# Fitting a minibinder to aspartate 1-decarboxylase

How does a small helical protein grip a surface that offers little grease? This site on aspartate 1-decarboxylase from Planctomycetota mixes acidic, basic and polar side chains across strands and loops, so a binder must replace the water it displaces with suitable partners.

Target sequence: MLRTMLLGKIHRATITQCDPDYIGSITIDADLLEAAGMLPNERVLVADLDNAVRFETYIILGERGSGIIGVNGAAAHTVAVGQKVIIMSFGQFENVGLEEHEARVVVADERNHIAQTLSYPSSLSGKPQAVESGS

Starting binder, 71 residues: GETWEERGERIYREWKREKISAEEGARLLRESLAEFEAEARRLGLEEEARPVLRKYRDSAKFLELLIAKNQ

Predicted structure:
Amino acid sequence: MLRTMLLGKIHRATITQCDPDYIGSITIDADLLEAAGMLPNERVLVADLDNAVRFETYIILGERGSGIIGVNGAAAHTVAVGQKVIIMSFGQFENVGLEEHEARVVVADERNHIAQTLSYPSSLSGKPQAVESGS
Amino acid sequence: GETWEERGERIYREWKREKISAEEGARLLRESLAEFEAEARRLGLEEEARPVLRKYRDSAKFLELLIAKNQ
């Protein structure tokens, strides 16, 4: 039996660009992607904290250190620069041993720098723990 | 030289690297935006300039929002 589990999350990142004329995607600073364990072309769910809109899209690599969070295509009509988003990736795992699964969570600051990186355990007795970034 | 897009990206990068304040970055982006918009209009190239003009406006808006939060 497969279960869908959170793989990674970028929490409270700020939208910096909206391009309705580009192909549907989300452009994300490579520093944030690396910290969250996300990859270009990965499918993500984006939730806008300011208006509750949700959409699925895929990741395009953004310039490292730029702080870019660019919403492209039709979804750009539903959000605005300055709004906060949660960006989540999910994976499918066999049910056996899932209590050892951990999701990587990155908290963004106002400039879209990494404020904190956390590991969220799937164990019912686990607690979120800080992860030191070596970059 | 530097294209209009390269100029905007340079100003944003200078702010990101903490070489200039958010206030100075927003001012420079708005100044460059106004100049670029006027040139595009004079040359009849507003449609071709639209994607880069949007990048300017979005970047300036982002910095202006940061300024407002720090007041």

Every structure and binding change described here is computed, not measured. Each mutation is made on the best design so far and compared with it.

## Trp15 to Lys

Q: Is Trp15 to Lys, in binder helix 1, an upgrade?

A: No, it is a predicted downgrade. Tryptophan lies against the target's Arg111 and hydrogen-bonds to it through its own backbone. The lysine mutant cannot be placed reliably, perhaps because a positive charge replaces a ring suited to arginine.

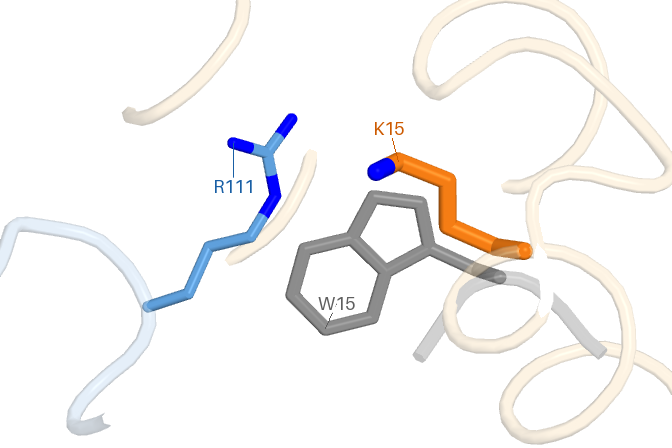
Trp15 to Lys beside target Arg111, with the old side chain gray, the new one orange and target residues blue. Here and below, any dashes link polar atoms that lie close in one sampled model; the text follows the consensus of the predictions, so the two can differ.

## Leu66 to Trp

Q: Does Leu66 to Trp, in helix 3, affect binding?

A: It seems to: predicted binding weakens. Leucine rests on the target's Glu110. Tryptophan may be too bulky, though its complex is too uncertain to tell.

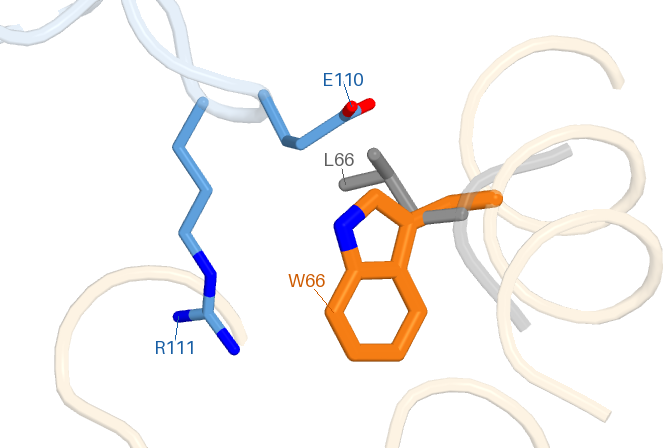
Leu66 to Trp near target Glu110 and Arg111.

## Ala22 to Asp

Q: What does Ala22 to Asp, in helix 2, do to the bound state?

A: The modelled complex is stabilised, and Asp22 is kept. Alanine makes no lasting contact, whereas aspartate forms a salt bridge with the target's Arg111, the likely source of the gain. Binder Leu66 also replaces Trp15 in packing against that arginine.

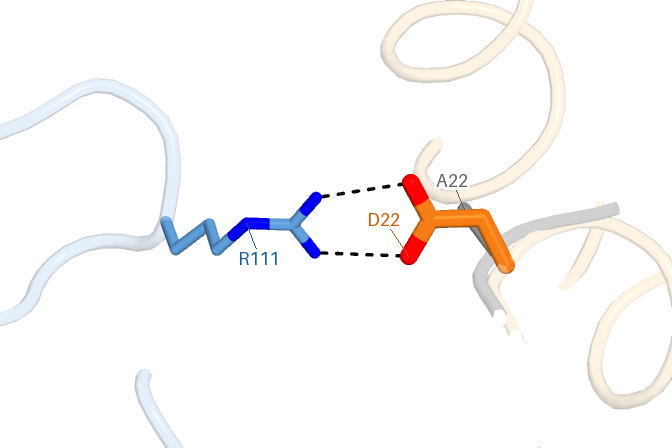
Ala22 to Asp beside target Arg111.

## Arg54 to His

Q: How does Arg54 to His, in helix 3, compare in affinity?

A: It is predicted to fall short. Arginine touches the target's Asp19 and Pro20 and forms salt bridges with Asp19 and Asp21. Histidine, shorter and mostly neutral, still touches Asp19 and hydrogen-bonds to the target's Cys18 backbone, but loses the bridges.

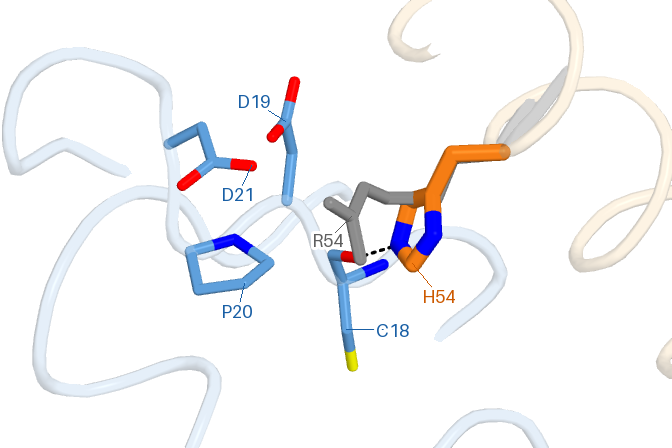
Arg54 to His with target Cys18, Asp19, Pro20 and Asp21.

## Arg54 to Lys

Q: Would Arg54 to Lys disrupt binding?

A: No, predicted binding looks undisturbed, and Arg54 stays. Lysine also loses the salt bridges, instead touching the target's Cys18 and Pro20 and hydrogen-bonding to the Cys18 backbone. A positive charge near the aspartates may be enough.

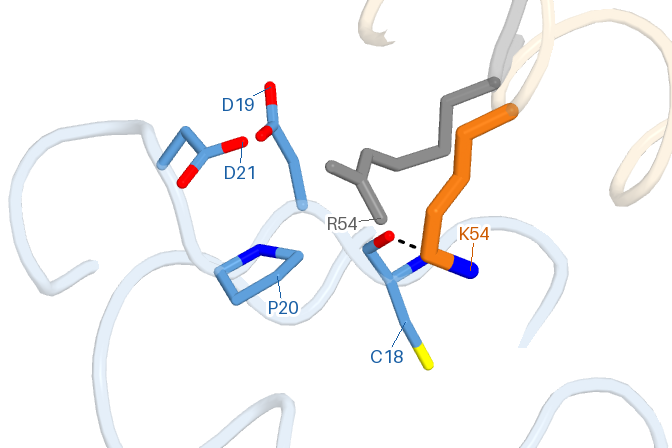
Arg54 to Lys with target Cys18, Asp19, Pro20 and Asp21.

## Phe62 to Leu

Q: Is Phe62 to Leu, in helix 3, a step up?

A: No, it is a step down in the prediction. The ring covers the target's Thr14 and Thr16, while leucine meets Thr16 and Val81, suggesting that reaching Thr14 matters. Binder Trp15 regains its hold on target Arg111, but binder Lys61 and Leu66 lose packing.

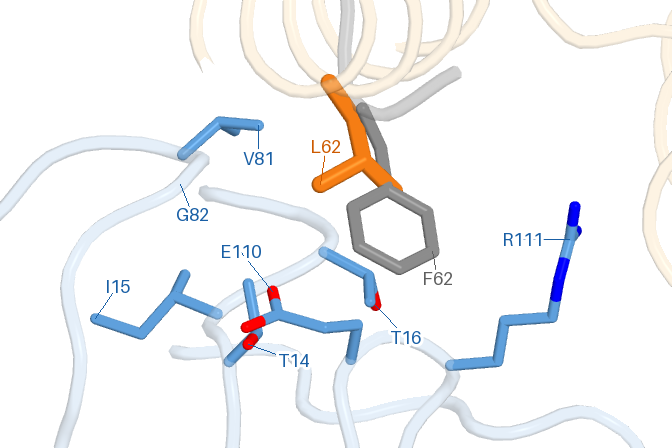
Phe62 to Leu with target Thr14, Thr16 and Val81.

## Lys61 to Trp

Q: Does Lys61 to Trp, in helix 3, change binding?

A: It appears to: predicted binding weakens sharply. Lysine lies against the target's Val81, and the mutant has no trustworthy bound position. A rigid ring may not fit where a flexible chain does.

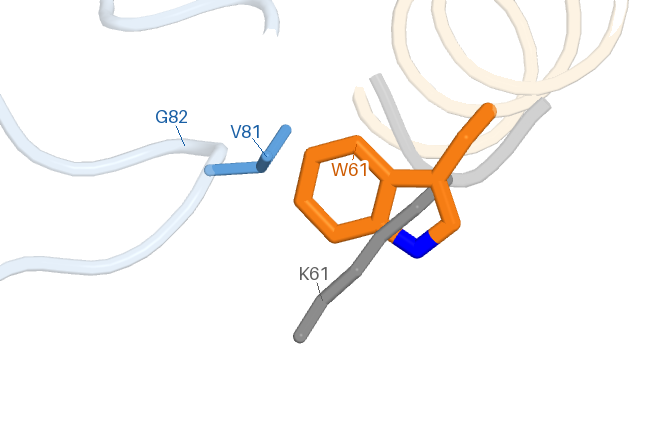
Lys61 to Trp near target Val81 and Gly82.

## Leu66 to Phe

Q: How does Leu66 to Phe affect the bound state?

A: The computed complex is destabilised. Both side chains touch the target's Glu110 and Arg111, and binder Trp15 and Lys16 even gain packing, so the contacts do not explain the loss.

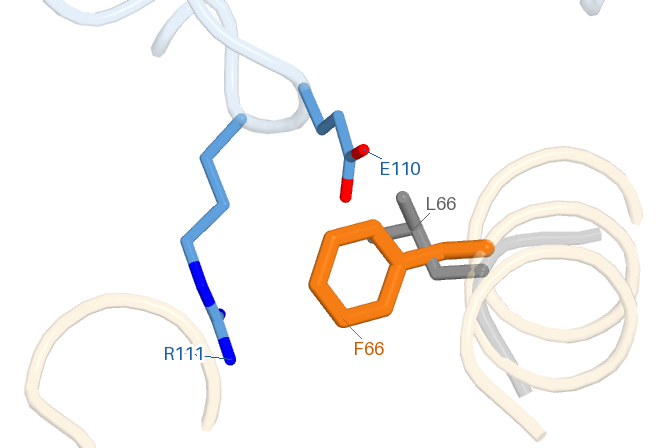
Leu66 to Phe beside target Glu110 and Arg111.

## Arg54 to Met

Q: How does the affinity of Arg54 to Met compare?

A: It is expected to trail the best design so far. Methionine keeps only the contact with the target's Pro20. Together with histidine and lysine, this suggests that length without charge is insufficient.

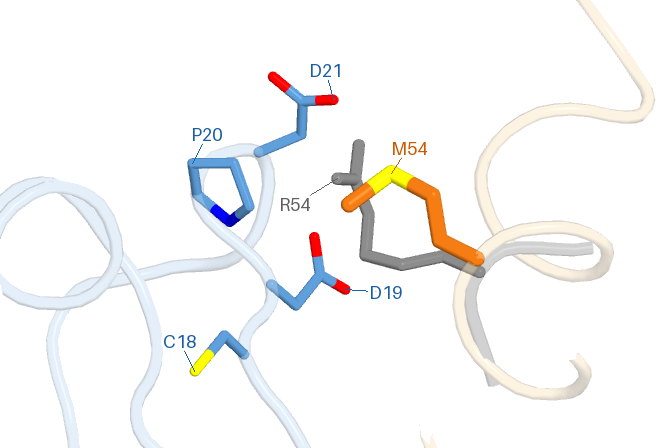
Arg54 to Met with target Asp19, Pro20 and Asp21.

## Lys16 to Tyr

Q: Would Lys16 to Tyr, in helix 1, disrupt binding?

A: No, it enhances predicted binding, and Tyr16 is carried forward. Lysine touches the target's Gly65 and Ser66 and hydrogen-bonds to His113 and the Arg111 backbone. Tyrosine spreads over Gly65, Ser66, Gly67 and His113, bonding to the Asn112 backbone and, through its own backbone, to His113. A flat ring plausibly suits the exposed glycines.

Nearby, binder Trp15 replaces Leu66 against target Arg111, and binder Glu18 meets His113. Binder Tyr12 loses its hydrogen bond to the target's Ser66 backbone.

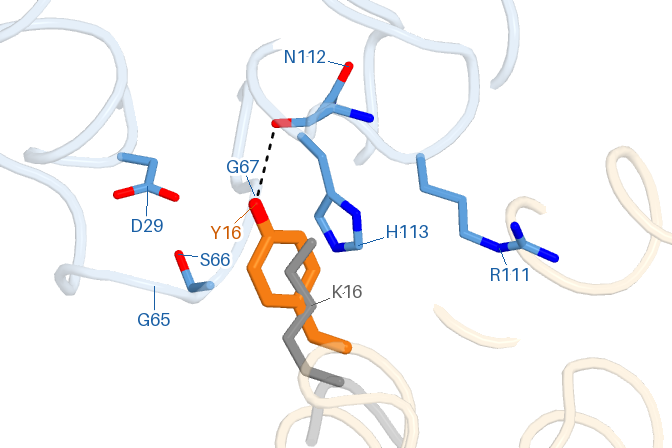
Lys16 to Tyr with target Gly65, Ser66, Gly67, Asn112 and His113.

## Glu18 to Ile

Q: Is Glu18 to Ile, in the loop after helix 1, an upgrade?

A: No, it is modelled as a downgrade. Glutamate leans on the target's His113, while the branched, nonpolar isoleucine finds no steady partner. Binder Tyr12 recovers its bond to target Ser66, apparently without making up the loss.

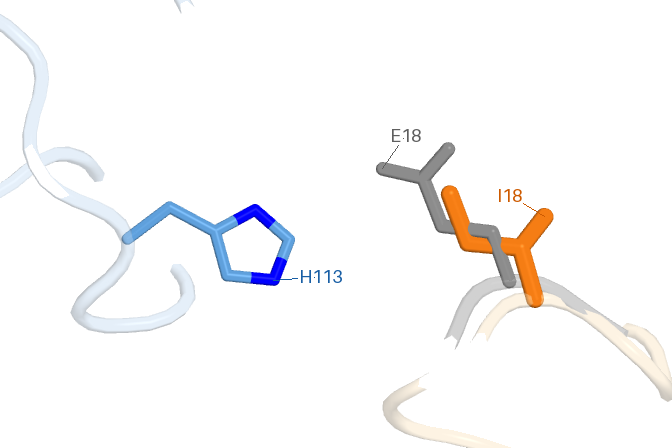
Glu18 to Ile near target His113.

## Glu18 to Gln

Q: Does Glu18 to Gln affect binding?

A: It does not appear to in the prediction, and Glu18 stays. Glutamine preserves the contact with the target's His113, so shape and polarity probably matter more than charge.

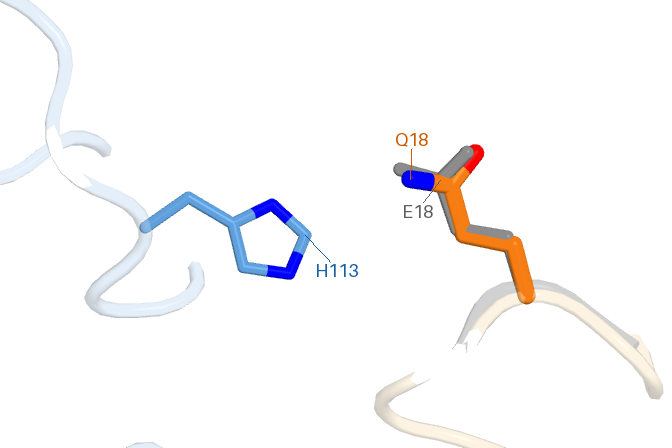
Glu18 to Gln beside target His113.

## Lys55 to His

Q: What is the impact of Lys55 to His, in helix 3, on the bound state?

A: The modelled complex is greatly destabilised. Lysine's backbone hydrogen-bonds to the target's Gln17. Histidine touches and bonds to Gln17 too, but binder Ser59 loses its own bond there. The ring may disturb that arrangement, though the contacts hardly explain so large a drop.

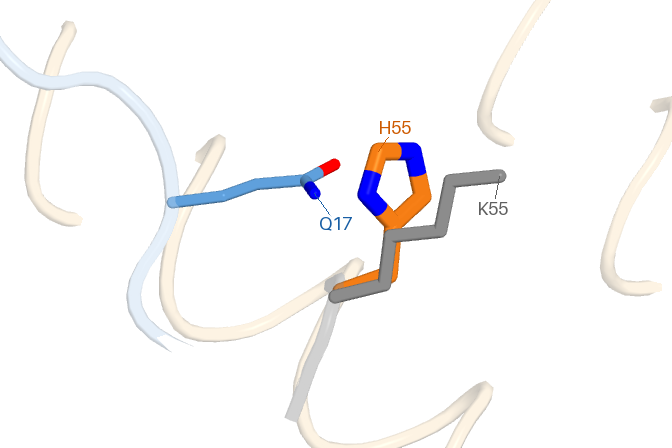
Lys55 to His beside target Gln17.

## Leu66 to Arg

Q: How does Leu66 to Arg compare in affinity?

A: Its predicted affinity is lower. Leucine's packing on the target's Glu110 gives way to a hydrogen bond with that residue's backbone, and the new charge sits near target Arg111, where repulsion is likely. Binder Trp15 and Glu18 gain contacts with Arg111, while binder Lys61 leaves target Val81.

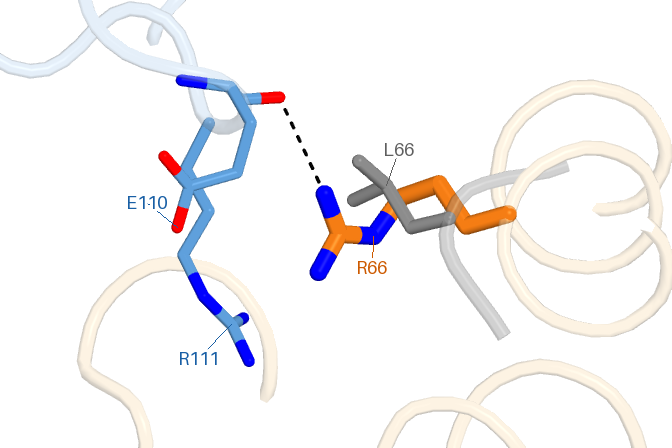
Leu66 to Arg beside target Glu110 and Arg111.

## Tyr12 to His

Q: Would Tyr12 to His, in helix 1, disrupt binding?

A: No, computed binding improves, and His12 is adopted. Tyrosine by now only grazes the target's Thr16 and Ser66. The smaller histidine restores the hydrogen bond to the Ser66 backbone, although binder Ser59 loses its bond to target Gln17.

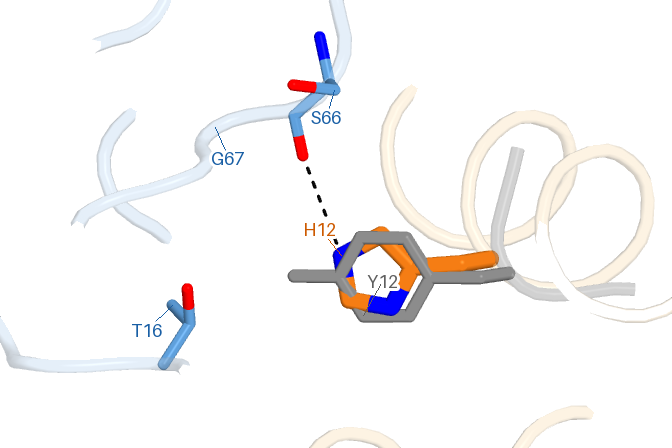
Tyr12 to His with target Thr16, Ser66 and Gly67.

## His12 to Asn

Q: Is His12 to Asn an upgrade on the best design so far?

A: Yes, it is a predicted upgrade, and Asn12 is kept. Asparagine retains the bond to the target's Ser66 backbone, while binder Ser59 regains its bond to target Gln17 and binder Lys55 settles against that residue. The compact amide may let both helices seat together.

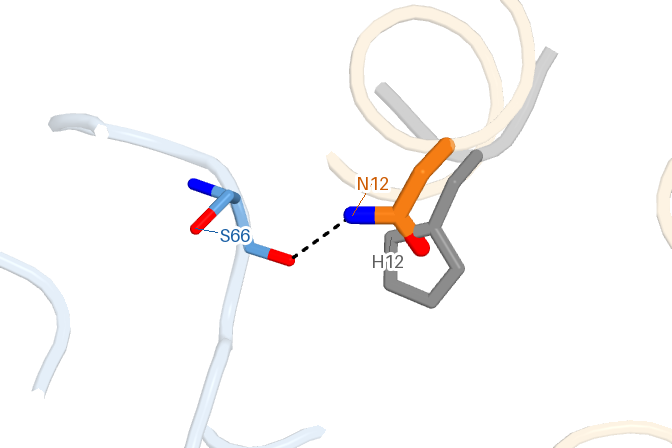
His12 to Asn beside target Ser66.

## Ser59 to Ile

Q: Does Ser59 to Ile, in helix 3, affect binding?

A: It seems to: predicted binding weakens greatly. Serine hydrogen-bonds to the target's Gln17, whereas isoleucine has no hydroxyl and merely brushes target Thr16. Binder Lys55 loses its backbone bond to Gln17 too, and new packing of binder Leu65 on target Val81 apparently cannot compensate.

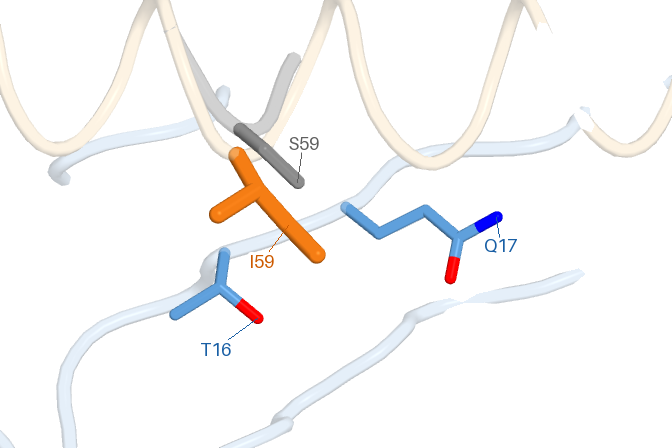
Ser59 to Ile near target Thr16 and Gln17.

## What this target wants

The best design overall carries Tyr12 to Asn, Lys16 to Tyr and Ala22 to Asp. It is predicted to bind far better than the start, with a confidently modelled interface.

Final sequence: GETWEERGERINREWYREKISDEEGARLLRESLAEFEAEARRLGLEEEARPVLRKYRDSAKFLELLIAKNQ

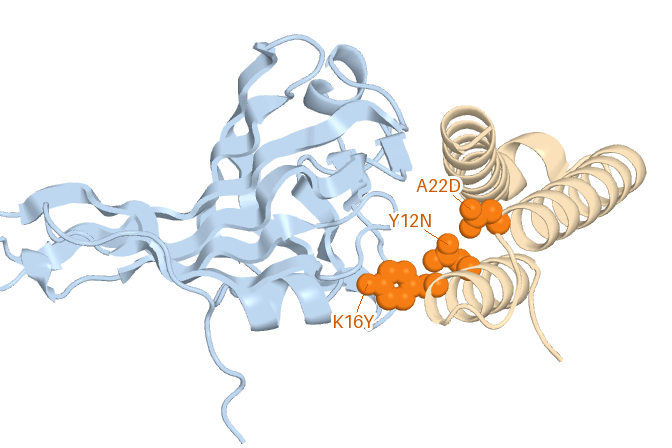
The final complex, with the target pale blue, the binder pale orange and side chains that differ from the start as orange spheres.

Around binder helices 1 and 2, the predictions favor a compact hydrogen-bonding residue at 12 for the target's Ser66 backbone and tyrosine at 16 over Gly65 to Gly67. They favor glutamate or glutamine at 18 beside target His113, with tryptophan at 15 and aspartate at 22 for target Arg111.

Along helix 3, they favor arginine or lysine at 54 near target Asp19 and Asp21, and Lys55 and Ser59 around target Gln17. Binder Lys61 suits target Val81, Phe62 suits Thr14 and Thr16, and Leu66 suits Glu110 and Arg111. Binder Arg13 pairs with target Glu63, and binder Asp58 bonds to the target's Cys18 backbone, but neither is varied here.

The predictions argue against rings at binder positions 55, 61 and 66, isoleucine at 18 or 59, leucine at 62, a neutral residue at 54, and positive charge at 15 or 66, beside the target's Arg111.